The target was adenosylcobinamide kinase from Bacteroidota.

Target sequence: MAQITFITGGQRSGKSSFAQKRAEESSASPVYLATARIWDEDFHKRVKRHQSDRGEQWITIEEEIEISKHVLTGKTVLLDCITLWLTNIFYQNKNDVDTSLELAKREWNKFINQNMELFVVSNELGMGVHPENEMARKFADLQGWMNQYIAQTANEVFLMVSGIPIQVKASPDPHKGEGYEASYA

Starting minibinder sequence: MSVAQWIDSAAAYVRALRDSKPREDYSDREKADREQNVFVLRLTHGLFPGLFTPEALEVWRAL

Predicted starting complex, target first:
Amino acid sequence: MAQITFITGGQRSGKSSFAQKRAEESSASPVYLATARIWDEDFHKRVKRHQSDRGEQWITIEEEIEISKHVLTGKTVLLDCITLWLTNIFYQNKNDVDTSLELAKREWNKFINQNMELFVVSNELGMGVHPENEMARKFADLQGWMNQYIAQTANEVFLMVSGIPIQVKASPDPHKGEGYEASYA
Amino acid sequence: MSVAQWIDSAAAYVRALRDSKPREDYSDREKADREQNVFVLRLTHGLFPGLFTPEALEVWRAL
Repeated sequence: MAQITFITGGQRSGKSSFAQKRAEESSASPVYLATARIWDEDFHKRVKRHQSDRGEQWITIEEEIEISKHVLTGKTVLLDCITLWLTNIFYQNKNDVDTSLELAKREWNKFINQNMELFVVSNELGMGVHPENEMARKFADLQGWMNQYIAQTANEVFLMVSGIPIQVKASPDPHKGEGYEASYA
Repeated sequence: MSVAQWIDSAAAYVRALRDSKPREDYSDREKADREQNVFVLRLTHGLFPGLFTPEALEVWRAL
């Protein structure tokens, strides 16, 4: 089973930077699992430049939907991000929330059935602003429900607020963070 | 990659394709990529309207 740290928050909250720092503290050779769709050469070049900025020790895997295909046992992995991953699934399933959620849960369960150190980035969508259309409202429901599912499987959960990590679910692992012998999540 | 970067990339793709040639000249790949980028713009405008630059808004409004 994966050891999972789930990192969520609003836009520009520092989620990716915090996740990157945590992954780098865990391994000298972390894996970046990118869910963004790459649709043209110019966009791909910009993505490759960002990979260089992250550092040469990072290995990047690009995967839009089937995250469970990749054998990552023994690795430290940063999955970036659940929002982009779910948009790919939502689009593939013609904006059907129930079908998309079912597929996402099955992929997630297979993916985490590996011994890896996993850092997962997602967004908090439904905390204040009303989605402006039916498609956005459906997607906000999908991501909210999938975030709950991921958080249930996670060992730690952080909410990022203005670059400050707030731990909302504590790690039971004594080798992580504050040295707890055991804790309830 | 941030959602703001994603919005800007999707808008840039749609704008560049629109400005390069008429729709009847789009390849099957260009049609599919445009359709997905339009989906992204509509979805993210509904979720994150404050992240749209004026350039991205122009593209979105013309959809």

Every structure and every change in binding described here was predicted by computation, and none was measured.

## Round 1: Position 36

The first replacement was Q to R at position 36, in the binder's second helix. The glutamine lay against target R37 and Y91, hydrogen bonding to the former. Through this replacement, predicted affinity rose, and the variant became the baseline, the design on which the next edit was built.

The arginine kept both neighbors and formed a salt bridge with target E64. That attraction probably outweighed the cost of sitting near the positively charged target R37.

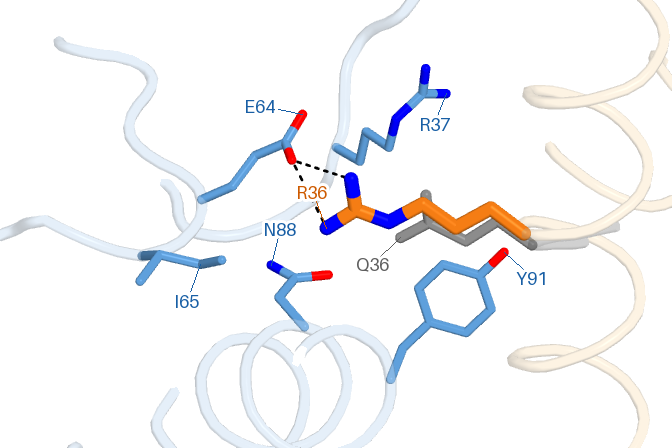
Q to R at position 36, with the old side chain in gray, the new one in orange, and target R37, E64 and Y91 among the residues in blue. Here and below, any dashes link polar atoms that lie close in one sampled model; a bond that most other predictions lack is treated as absent in the text.

## Round 2: Position 39

Next came F to L at position 39, where a ring on the second helix nestled against target F90, Y91 and M135. Carrying leucine, the binder was predicted to bind far worse than the baseline, so phenylalanine stayed.

The variant could not be placed reliably on the target. Leucine is hydrophobic too, but may lack the broad, flat surface this patch suits.

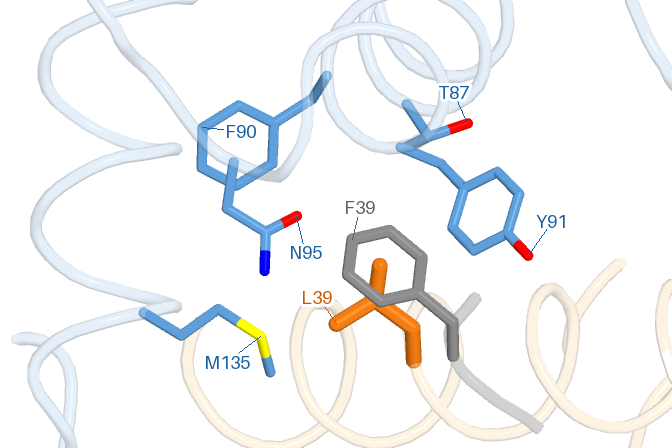
F to L at position 39, beside target F90, Y91 and M135.

## Round 3: Position 3

In the first helix, V to T at position 3 changed a residue that only grazed target T83, L84 and N123. The predicted binding outlook was strongly negative, and valine was retained.

No dependable bound structure emerged. Threonine resembles valine in shape but trades a methyl for a hydroxyl, which may be costly to shield from water.

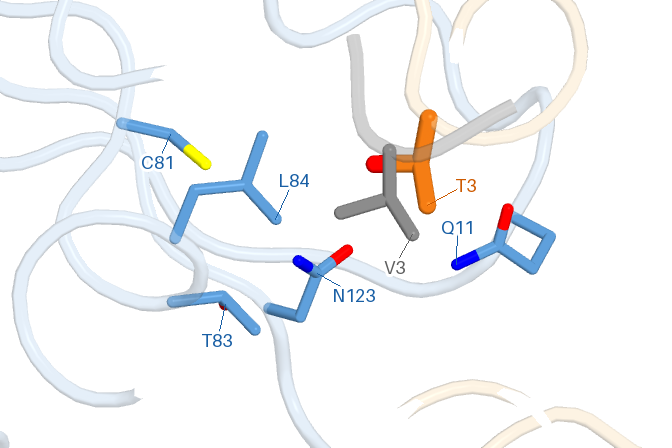
V to T at position 3, near target T83, L84 and N123.

## Round 4: Position 3 again

V to I at position 3 added a carbon to the same valine at the edge of target T83, L84 and N123. The modelled effect was weaker engagement than the baseline's, and the replacement was dropped.

Isoleucine settled against target L84, and contacts appeared elsewhere, including binder W6 with target A36. More contact did not help. Together with threonine, this suggests a site sensitive to both size and polarity.

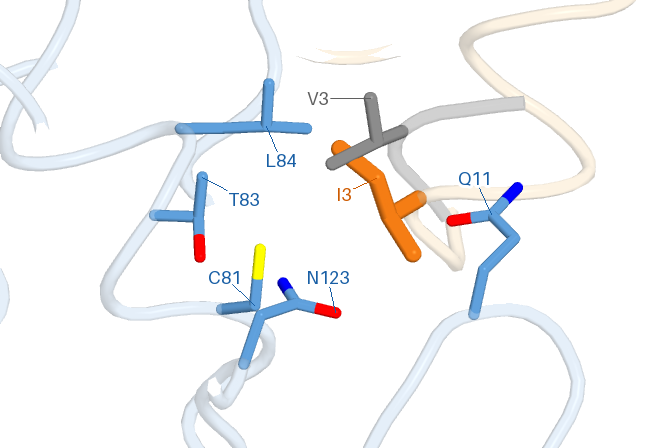
V to I at position 3, near target T83, L84 and N123.

## Round 5: Position 48

F to Q at position 48 altered a binder loop residue that rested on target Q11, T83 and L125. The variant's predicted engagement faded sharply, leaving the baseline unchanged.

Its placement was too uncertain to reveal new contacts. One possibility is that a polar amide fitted poorly beside the hydrophobic target L125.

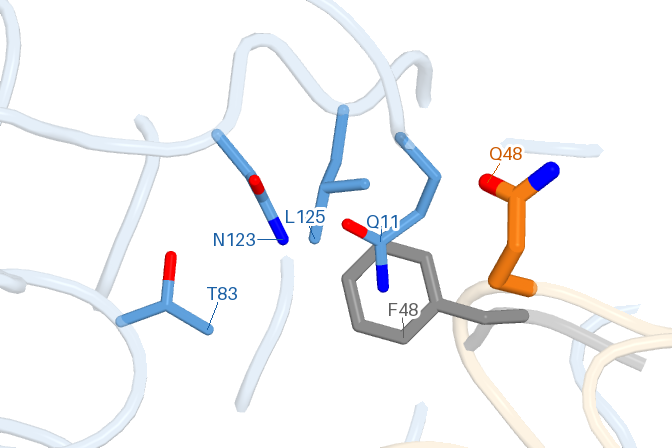
F to Q at position 48, with target Q11, T83 and L125.

## Round 6: Position 35

E to P at position 35 replaced a second-helix glutamate that brushed target Y91. With this modification, computed affinity fell, and glutamate was kept.

Proline made similarly faint contact, while binder W6 gained interactions with target A36 and R37, so the contacts did not explain the loss. Proline lacks a backbone hydrogen bond donor and may have strained the helix.

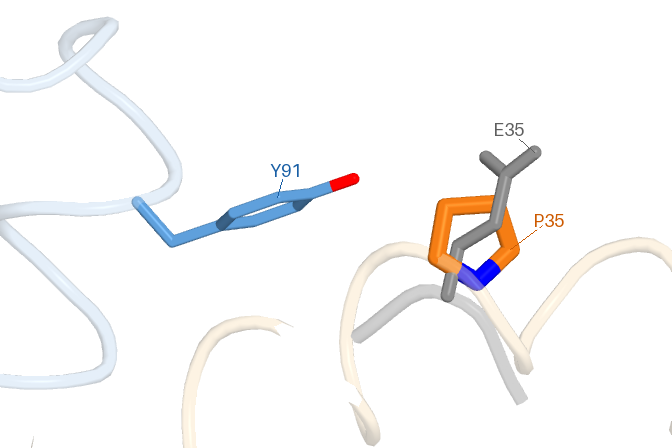
E to P at position 35, next to target Y91.

## Round 7: Position 49

P to V at position 49 changed a loop proline in glancing contact with target V129 and E132. With valine, the binder was expected to bind much worse than the baseline, and the variant was set aside.

There was no trustworthy model of the complex. Valine's branched side chain may have disfavored the loop's shape, though the cause remained unclear.

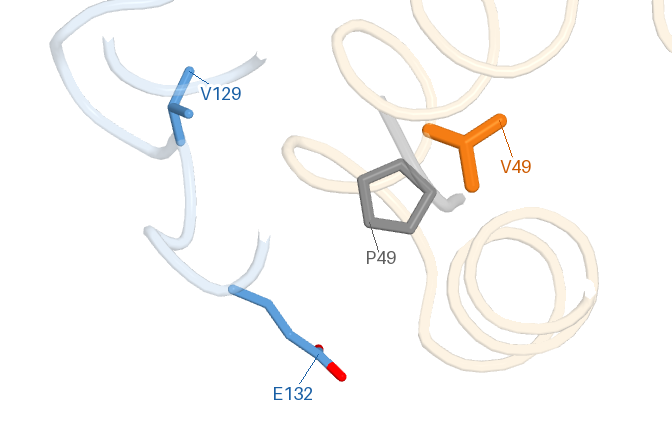
P to V at position 49, near target V129 and E132.

## Round 8: Position 43

L to D at position 43 put a charge on the second helix where leucine sat among target T87, M135, A136 and F139. The computed outlook for binding was far poorer, so leucine remained.

The variant had no well-defined binding position. Burying a carboxylate in this largely hydrophobic patch would probably strip away its water without offering a compensating charge.

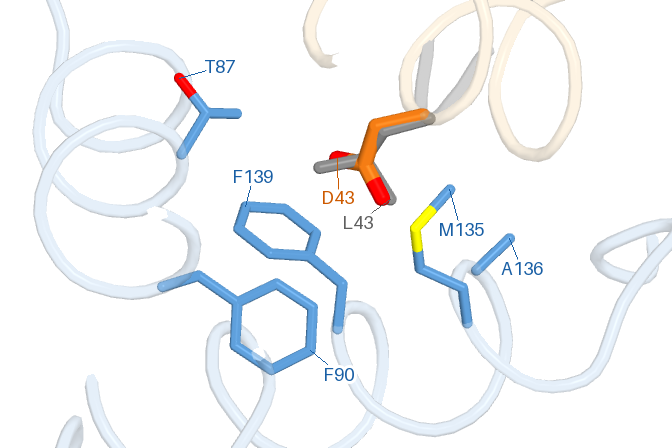
L to D at position 43, overlaid on the earlier design's pose, with target T87, M135, A136 and F139.

## Round 9: Position 37

N to A at position 37 shortened a second-helix residue lying against target W39. The predicted effect was improved engagement, and this became the baseline, carrying binder R36 and A37.

Alanine still touched target W39, and binder V40 now reached that ring too, although binder L43 lost contact with target A36's namesake in a helix, A136. A small, nonpolar, helix-favoring residue plausibly let the tryptophan sit more snugly.

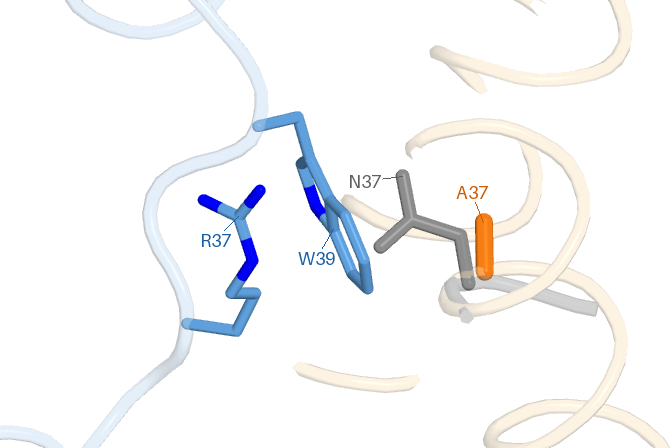
N to A at position 37, beside target R37 and W39.

## Round 10: Position 48 again

F to A at position 48 removed the loop's aromatic ring, which now contacted target Q11 and L125. The variant's modelled engagement stayed about level, and it was not adopted.

Alanine only skimmed target L125. The ring thus seemed dispensable, hinting that glutamine's trouble came from what it introduced, although the two were tried on different baselines.

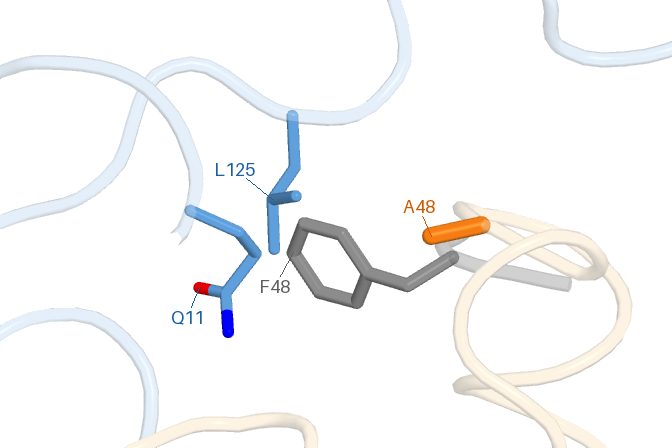
F to A at position 48, with target Q11 and L125.

## Round 11: Position 35 again

E to L at position 35 replaced a glutamate that, in this baseline, hydrogen bonded to target Y91. Predicted affinity held roughly steady through the change, and the baseline stood.

Leucine made only light contact with that tyrosine, with gains and losses elsewhere. The hydrogen bond apparently mattered little. Since leucine suits helices, the result also fitted the idea that proline had disturbed the backbone.

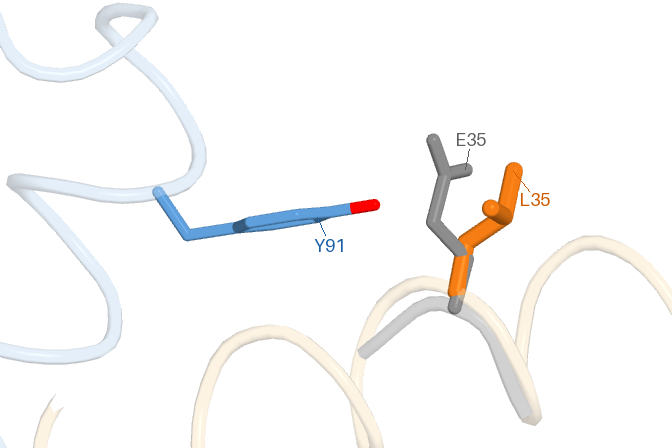
E to L at position 35, next to target Y91.

## Round 12: Position 39 again

F to I at position 39 exchanged the ring lying against target T87, F90, Y91 and M135 for a branched side chain. Carrying isoleucine, the binder was predicted to bind far worse, and phenylalanine again stayed.

Of those partners, isoleucine kept only Y91, and new contacts from binder W6, L43 and L47 did not compensate. With leucine also faring badly, the ring's size and shape seemed important beyond hydrophobicity alone.

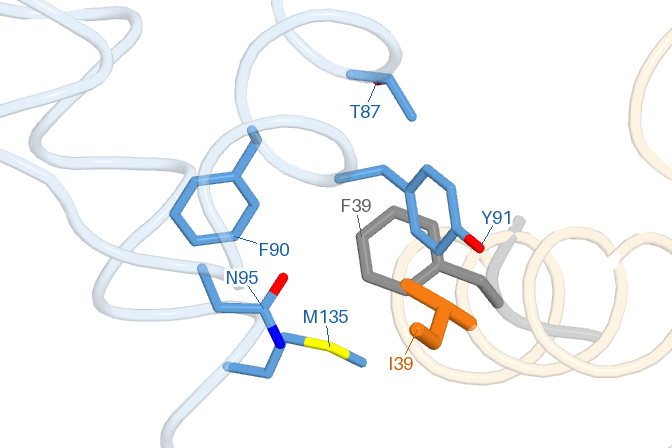
F to I at position 39, among target T87, F90, Y91 and M135.

## Round 13: Position 44

T to Y at position 44 enlarged a second-helix residue that had no consistent contact with the target. The predicted binding outlook was positive, and Y44 joined R36 and A37 in the baseline.

Tyrosine leaned on target T87 and hydrogen bonded to it, while binder L43 lost its contact there. Binder M1 also reached target L84, and binder W6 engaged target W39 and the R37 backbone. The longer side chain probably bridged a gap that threonine could not.

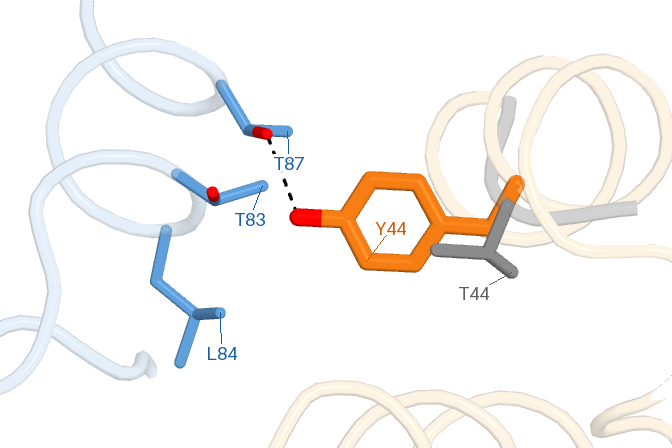
T to Y at position 44, with target T83, L84 and T87.

## Round 14: Position 13

Y to F at position 13 removed the hydroxyl from a first-helix ring touching target W39. The computed effect left engagement comparable to the baseline's, so tyrosine was retained.

Phenylalanine preserved that contact, suggesting that the hydroxyl contributed little.

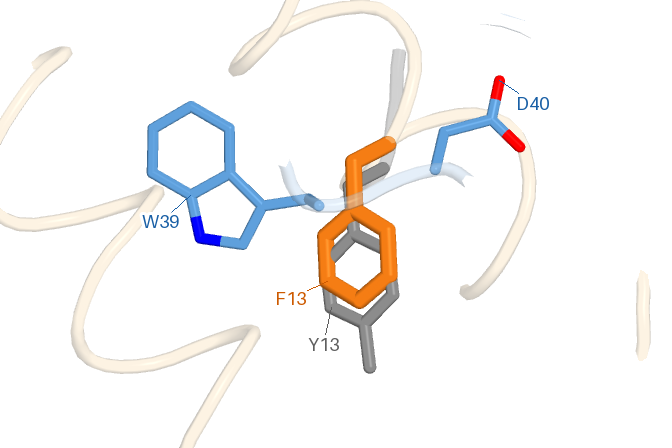
Y to F at position 13, near target W39 and D40.

## Round 15: Position 49 again

P to R at position 49 replaced the loop proline, which now made no lasting target contact. The variant's expected engagement remained about the same, and it was not carried forward.

Arginine formed a salt bridge with target E132, and binder L47 met target P131. A looser loop may have offset those gains. Proline was evidently not essential on this baseline, so valine's earlier result may have reflected its particular shape.

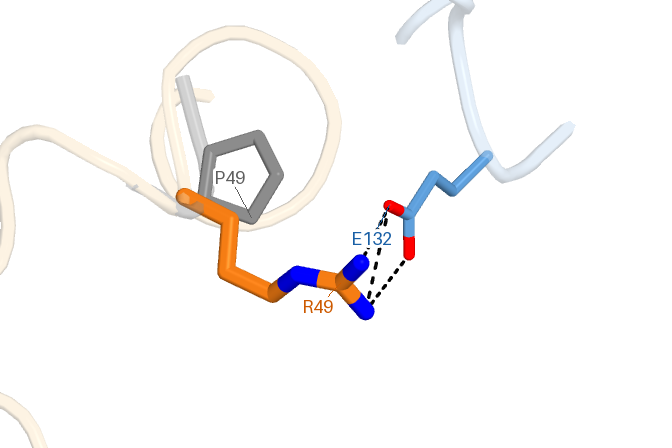
P to R at position 49, beside target E132.

## The resulting design

The best design combined Q to R at position 36, N to A at position 37 and T to Y at position 44. It was predicted to bind far better than the starting design, with a confidently modelled interface.

Final sequence: MSVAQWIDSAAAYVRALRDSKPREDYSDREKADRERAVFVLRLYHGLFPGLFTPEALEVWRAL

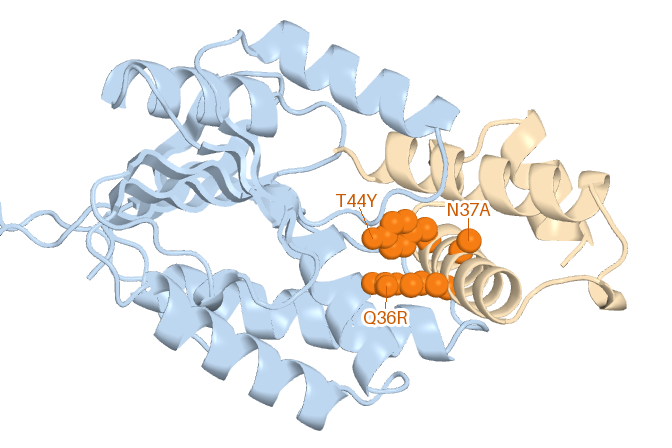
The whole final complex, with the target in pale blue, the binder in pale orange and the replaced side chains as orange spheres.

## What this target wants

The predictions favored an aromatic ring at binder position 39 and a hydrophobic residue at 43, covering the patch around target F90, Y91, M135 and F139. Target W39 was another focus, surrounded by binder residues including W6, S9, A10, Y13 and V40, with a small alanine preferred over asparagine at 37. They also favored arginine at 36 to reach target E64, and tyrosine at 44 to reach target T87.

The predictions argued against leucine or isoleucine at binder position 39, aspartate at 43, proline at 35, and threonine or isoleucine in place of V3. The binder's loop tolerated alanine at 48 and arginine at 49, but glutamine at 48 and valine at 49 looked best avoided.